Scientist: The target is an HD domain-containing protein from Bacteroidota, possibly just one domain of it. The site combines helices and loops, and the binder is a nanobody.

Target sequence: MEILQENHIAIWEEAKEFLTIRDNDVHTLHSYQLVKLLLDWHAEADREVCLLAIMLHDTGWSRIPEDKILKAFGPNNQYPELTRAHEVYGMEIALGLLEKHGYSKEFIAQVTAIIDGHDTTAEARSLEDSLVKDADKLWRYTPHGVATIGKWFEIEKAEVLDILDGHVLPKLLTPYGKWLAKSFLEVSYTELNASKLIKQ

Starting nanobody: EVQLVESGGGVVQPGRSLRLSCAASGFEVSIRVLHWVRQAPGKGLEWIGNINAFGIIKYNPSLKSLVTISRDDSTNTLYLQMNSLRAEDTAIYYCARRNYIGGKLRLAYWGKGTLVTVSS

Folding the sequences together gives this model.
């Protein structure tokens, strides 16, 4: 199973240079795969727009001091101006990369519209935007995402799962996104708690 | 340097309320897990509760009707509100921060504590 579409490999090779901090490259590849899963249930959505929007959405963090990123990411964000700034920087980087790779102005406008507000707005402006917003939350439910959040905020895996169940799940926008999140949660809770039922 | 400084302790009459503060420096309370723990004279440590980066608060079930934990991110301060105080609530009250040490989560940073004496 290939991770990237063939026509996205060259774009990725350039984009990954903006994604080296805090495992953003790993996060981005997880989210890219999750968008592919959501797209299988939304044939009417523009596949190319969604995949390039998710690939490029976090490139703007490369322009933010690393020691401030976690503070701008958390639920009690003390630096909302930095959260917004990374969106603007990401739009600029996406414009430059997609122009270089021959995408039309109309296509680029669709991608940058999704990057615009991807962290700072709750409501989606299009179906494509809703799929990208969901995938960007769904990566947290993966084994990698659970471990990463636990490390970032110094909390136990059980605490991460409780947060994903209680606080993140209600923010998912699409029915299939919610179904995937619930599926990940159930498997992860089973893994966490199975030892109580089999061996002590 | 990580520091935690508790304040607001003192002598208080039974049935009254008291609010303790924990001023933090060297880190942001908004992205960490902070705990309240107390130690009565001659007793072991008793966990009161904690608050995490997401604002989720957990309490010791035996105390949850008597205490409220809150946090002010703009002043980097953790609070413990205690109501209907009883003599058995006399203790040194500590705030503590959880951290990874050796791949495990531990209460690695502690304040000096603030003494609360409930006495008529």
């Amino acid at each position: 199973m290939e991770i990237l579409q063939e026509n996205h490999i060259a774009i990725w090779e350039e984009a990954k240079e903006f994604l080296t901090i805090r495992d953003n490259d790993v996060h981005t590849l997880h989210s890219y795969q999750l968008v592919k899963l959501l797209l299988d249930w939304h044939a009417e959505a523009d596949r190319e727009v969604c995949l390039l929007a998710i690939m490029l959405h976090d490139t703007g963090w490369s322009r933010i001091p690393e020691d401030k990123i976690l503070k701008a990411f958390g639920p009690n964000n003390q630096y909302p101006e930095l959260t917004r700034a990374h969106e603007v920087y990401g739009m600029e980087i996406a414009l430059g990369l997609l122009e270089k790779h021959g995408y039309s102005k109309e296509f680029i406008a669709q991608v940058t519209a999704i990057i615009d507000g991807h962290d700072t707005t709750a409501e989606a402006r299009s179906l494509e935007d809703s799929l990208v917003k969901d995938a960007d939350k769904l990566w947290r439910y993966t084994p990698h995402g659970v471990a990463t959040i636990g490390k970032w905020f110094e909390i136990e895996k059980a605490e991460v799962l409780d947060i994903l169940d209680g606080h993140v799940l209600p923010k998912l926008l699409t029915p299939y996104g919610k179904w995937l999140a619930k599926s990940f949660l159930e498997v992860s809770y089973t893994e966490l708690n199975a030892s109580k039922l089999i061996k002590q | 340097e990580v520091q935690l400084v508790e304040s607001g302790g003192g002598v208080v009459q039974p049935g009254r309320s008291l609010r303790l503060s924990c001023a933090a420096s060297g880190f942001e309370v908004s992205i960490r897990v902070l705990h309240w723990v107390r130690q009565a004279p001659g007793k072991g440590l008793e966990w009161i509760g904690n608050i995490n980066a997401f604002g989720i608060i957990k309490y010791n079930p035996s105390l949850k009707s008597l205490v409220t934990i809150s946090r002010d991110d703009s002043t980097n301060t953790l609070y413990l509100q205690m109501n209907s105080l009883r003599a058995e609530d006399t203790a040194i009250y500590y705030c503590a921060r959880r951290n990874y040490i050796g791949g495990k989560l531990r209460l690695a940073y502690w304040g000096k504590g603030t003494l609360v004496t409930v006495s008529s």

Colleague: All structures and binding outcomes here are computed predictions, with nothing measured experimentally. Numbering is sequential along each chain, rather than by an antibody scheme.

Scientist: The first step is Phe54Trp in CDR2, where phenylalanine rests against the target's Pro75, Phe153 and Ile163. What happens?

Colleague: The variant is predicted to bind more tightly and becomes the current lead. Tryptophan keeps those partners and adds target Ile155 and His167, so its larger ring probably fills this mostly hydrophobic patch better.

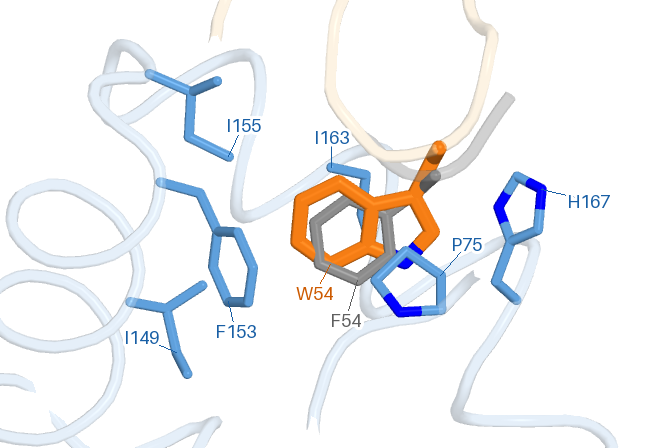
Phe54Trp, with the old side chain gray, the new one orange, and target residues including Pro75, Phe153 and His167 blue. In every panel, a dashed line is a polar contact in that particular model; the discussion ignores those that don't recur across predictions.

Scientist: In CDR3, Leu105 lies along target Glu154, Ile155 and Glu156. What about Leu105Phe?

Colleague: It is predicted to be neutral, so leucine stays. Phenylalanine meets the same residues, apparently gaining nothing from its extra bulk.

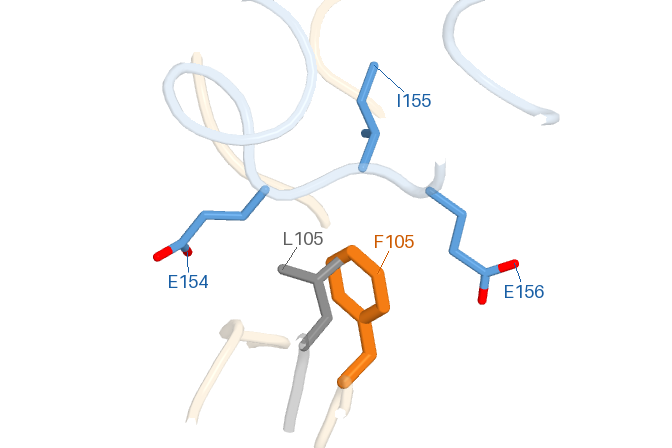
Leu105Phe beside target Glu154, Ile155 and Glu156.

Scientist: And Ile31Met in CDR1, where isoleucine touches target Leu70, Lys71 and Phe153?

Colleague: Predicted binding is about the same, and isoleucine remains. Methionine loses Lys71 but keeps Leu70 and Phe153, suggesting that another hydrophobic chain can serve here.

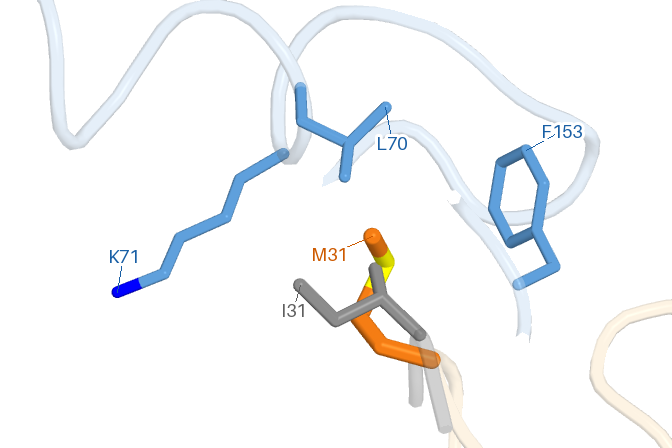
Ile31Met with target Leu70, Lys71 and Phe153.

Scientist: Arg98 in CDR3 hydrogen-bonds to the target's Glu154 backbone and forms a salt bridge with its Glu159. How does Arg98Gln fare?

Colleague: It is expected to be a stronger binder and is carried forward. Glutamine keeps the backbone bond without the salt bridge. The binder's Asn52 now hydrogen-bonds to Glu159, and its Tyr100 to the Glu154 backbone, which may more than repay the loss.

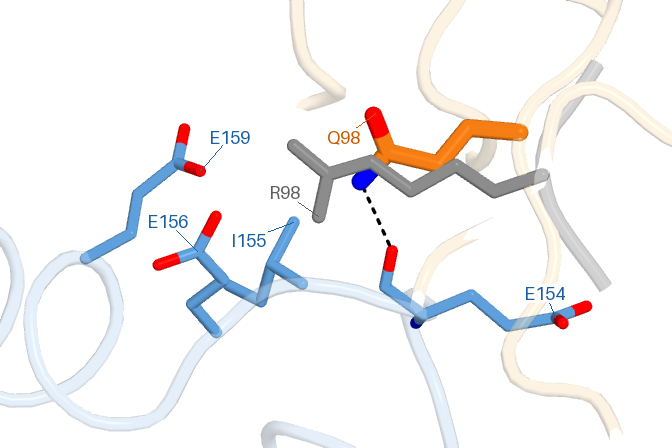
Arg98Gln near target Glu154 and Glu159.

Scientist: What of Trp54Arg? In the current lead, that ring contacts target Pro75, Phe153, Ile163 and His167.

Colleague: This variant is predicted to bind far more weakly, so tryptophan stays. No reliable bound arrangement emerges to show new contacts, but a charged group probably suits this hydrophobic patch poorly.

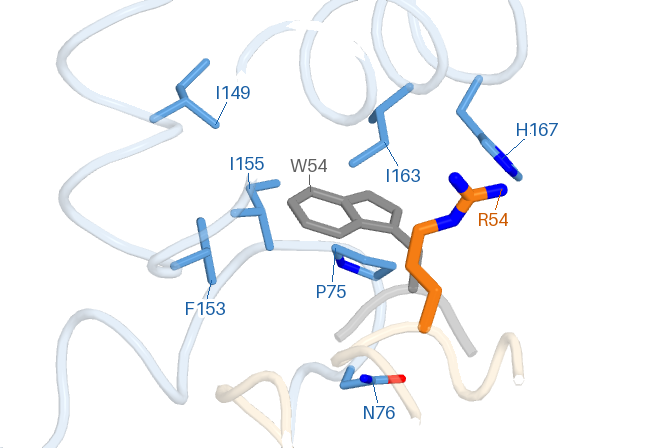
Trp54Arg with target Pro75, Phe153, Ile163 and His167.

Scientist: Gln98His replaces the glutamine bonded to the target's Glu154 backbone. Does that matter?

Colleague: It gives a poorer predicted binder and is dropped. Histidine keeps that bond, but binder Tyr100 loses its own to Glu154. Glutamine may accommodate Tyr100 better than either histidine or arginine does.

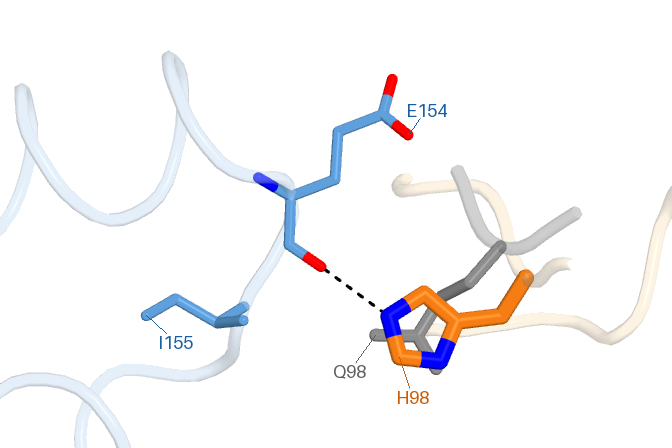
Gln98His beside target Glu154 and Ile155.

Scientist: What does Ile31Glu do, where isoleucine sits against target Leu70, Lys71 and Phe153?

Colleague: It is predicted to be strongly deleterious, so isoleucine stays. Glutamate still touches Lys71 and hydrogen-bonds to target Gln78, but leaves Leu70 and Phe153. Binder Glu28 also loses its salt bridge to Lys71, and binder Arg32 its bond to the target's Trp152 backbone. A charge at this hydrophobic spot seems to unsettle CDR1.

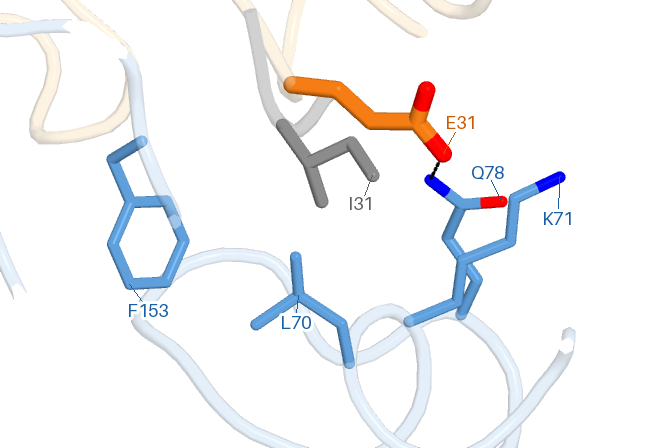
Ile31Glu among target Leu70, Lys71, Gln78 and Phe153.

Scientist: Next door, binder Ser30 hydrogen-bonds to target Gln78. How about Ser30Thr?

Colleague: The expectation is a weaker binder, and the current lead stands. Threonine touches target Asn76 but gives up the hydrogen bond, probably an unfavorable trade.

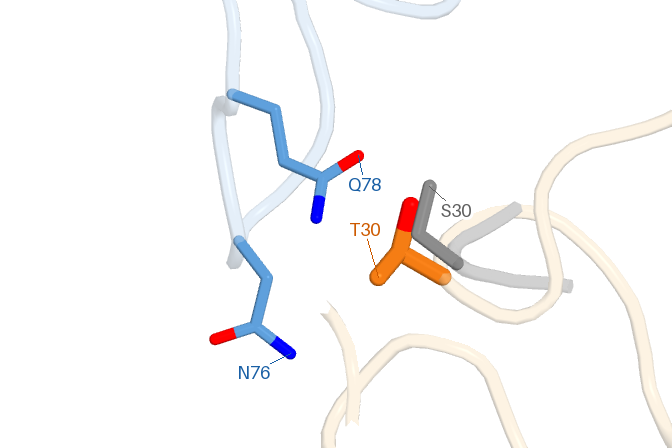
Ser30Thr with target Asn76 and Gln78.

Scientist: Asn52 in CDR2 has that hydrogen bond to target Glu159. What follows from Asn52Asp?

Colleague: It makes a far poorer predicted binder and is set aside. Aspartate loses the bond and only grazes target Ile163, although binder Lys58 gains a salt bridge to Glu159. The likely problem is replacing a hydrogen-bond donor with a negative charge near a glutamate.

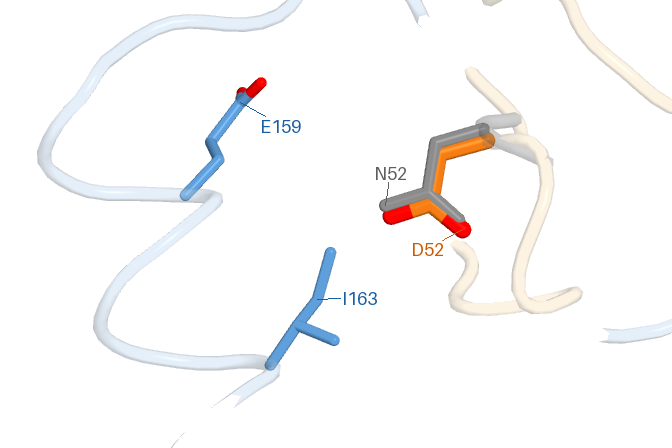
Asn52Asp near target Glu159 and Ile163.

Scientist: And Val33Leu? This CDR1 valine just brushes target Phe153, Glu154 and Ile155.

Colleague: The mutant is predicted to bind much more weakly, so valine remains. Leucine settles against Ile155, while binder Tyr100 loses contact with target Ile155 and Glu156. Crowding is possible, but the contacts don't explain so large an effect.

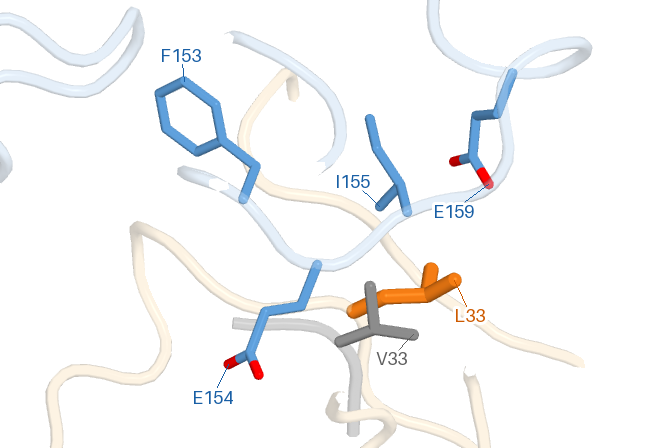
Val33Leu beside target Phe153, Glu154 and Ile155.

Scientist: Ser30Phe again replaces the serine bonded to target Gln78. How does this step turn out?

Colleague: It is predicted to be beneficial and joins the current lead. The ring lies against target Lys71, Asn76 and Gln78, and binder Glu28 gains contact with target Tyr79. That broader packing plausibly outweighs the lost hydrogen bond and binder Ile31's withdrawal from target Leu70 and Phe153.

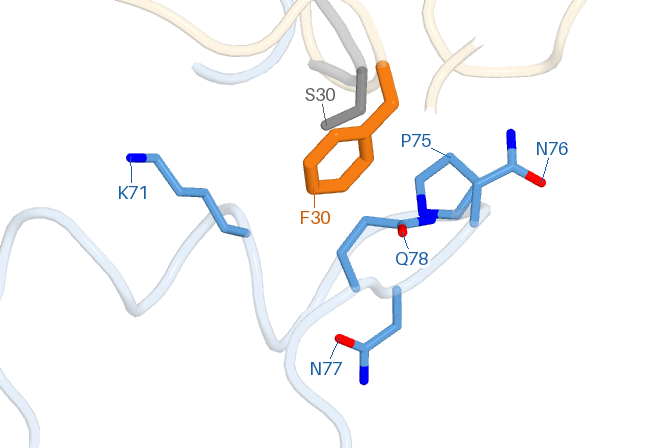
Ser30Phe with target Lys71, Asn76 and Gln78.

Scientist: Binder Trp54 now touches target Pro75, Phe153, Ile155, Ile163 and His167. What does Trp54Phe do in this setting?

Colleague: It is expected to be a weaker binder, so tryptophan is retained. Phenylalanine keeps all those partners except His167, again suggesting that the larger ring's reach matters.

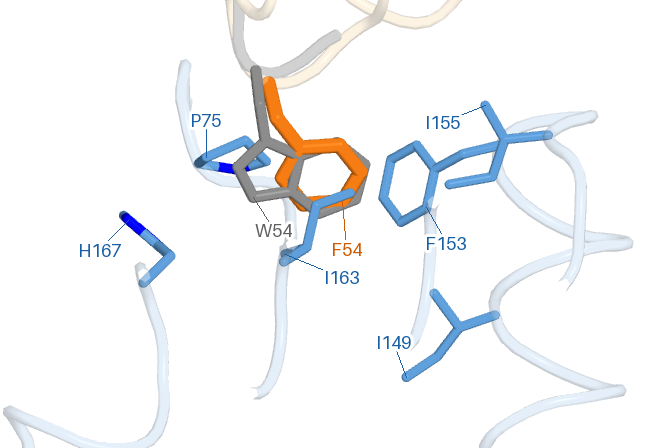
Trp54Phe among target Pro75, Phe153, Ile155, Ile163 and His167.

Scientist: What about Phe30Asn, replacing the ring that covers target Lys71, Asn76 and Gln78?

Colleague: That mutation is predicted to be deleterious and isn't kept. Asparagine hydrogen-bonds to the Asn76 backbone, which apparently cannot make up for the ring's packing.

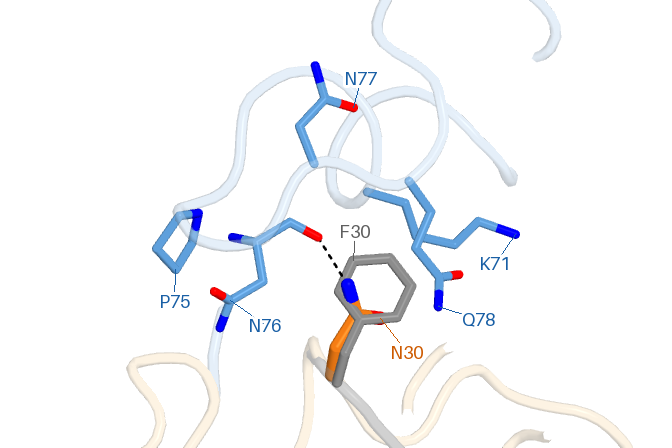
Phe30Asn near target Lys71, Asn76 and Gln78.

Scientist: Asn99 in CDR3 makes only glancing contact with target Glu154. What comes of Asn99Ala?

Colleague: It yields a better predicted binder, which becomes the current lead. Alanine also merely skims Glu154, so the contacts don't explain the gain.

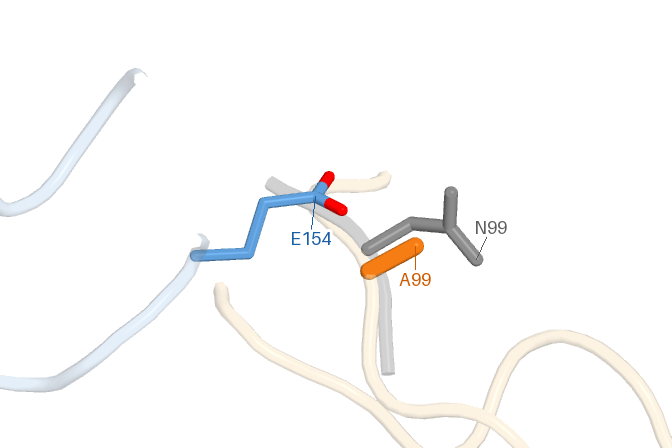
Asn99Ala beside target Glu154.

Scientist: With binder Phe30 still against target Lys71, Asn76 and Gln78, how does Phe30Leu compare?

Colleague: It is predicted to bind more weakly, and phenylalanine stays. Leucine holds Asn76 and Gln78 but misses Lys71, although binder Ile31 regains target Leu70 and Phe153. Of the residues tried here, only phenylalanine reaches Lys71, which may explain its advantage.

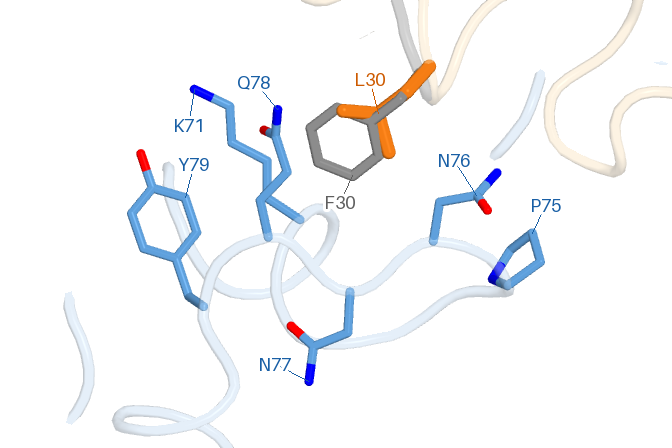
Phe30Leu with target Lys71, Asn76, Gln78 and Tyr79.

Scientist: Glu28 in CDR1 forms a salt bridge with target Lys71 and a hydrogen bond with target Tyr79. What about Glu28Arg?

Colleague: A weaker binder is expected, so glutamate remains. Arginine still touches Lys71 but loses both polar interactions, and its positive charge probably repels the lysine.

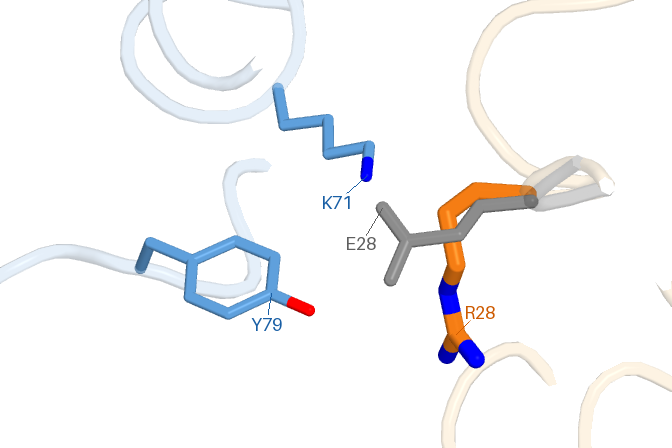
Glu28Arg beside target Lys71 and Tyr79.

Scientist: Which design comes out best overall?

Colleague: The one carrying Ser30Phe+Phe54Trp+Arg98Gln+Asn99Ala. It is predicted to bind far more tightly than the start, and its interface is modelled with confidence.

Its sequence: EVQLVESGGGVVQPGRSLRLSCAASGFEVFIRVLHWVRQAPGKGLEWIGNINAWGIIKYNPSLKSLVTISRDDSTNTLYLQMNSLRAEDTAIYYCARQAYIGGKLRLAYWGKGTLVTVSS

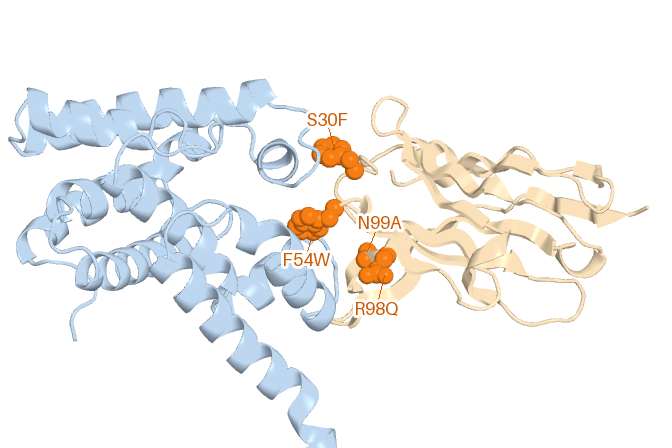
The whole final complex, with the target pale blue, the binder pale orange, and side chains that differ from the start as orange spheres.

Scientist: So what does this target want from a binder?

Colleague: The predictions favor aromatic rings on both patches: tryptophan at binder position 54 against target Pro75, Phe153, Ile155, Ile163 and His167, and phenylalanine at 30 across target Lys71, Asn76 and Gln78. Nearby on the binder, they favor a hydrophobic residue at 31 and glutamate at 28, facing target Lys71 and Tyr79.

Along the target's acidic stretch, they favor neutral amides at binder positions 52 and 98, bonding to Glu159 and the Glu154 backbone respectively. Binder Arg32 and Arg97 form salt bridges with Glu154, though no step tests them. Alanine is preferred to asparagine at binder position 99 for unclear reasons, and 105 accepts leucine or phenylalanine.

The predictions most disfavor arginine at binder position 54, an acidic residue at 31 or 52, and enlarging Val33 to leucine. They also count against smaller side chains at 30 or 54, histidine at 98, and reversing the charge at 28.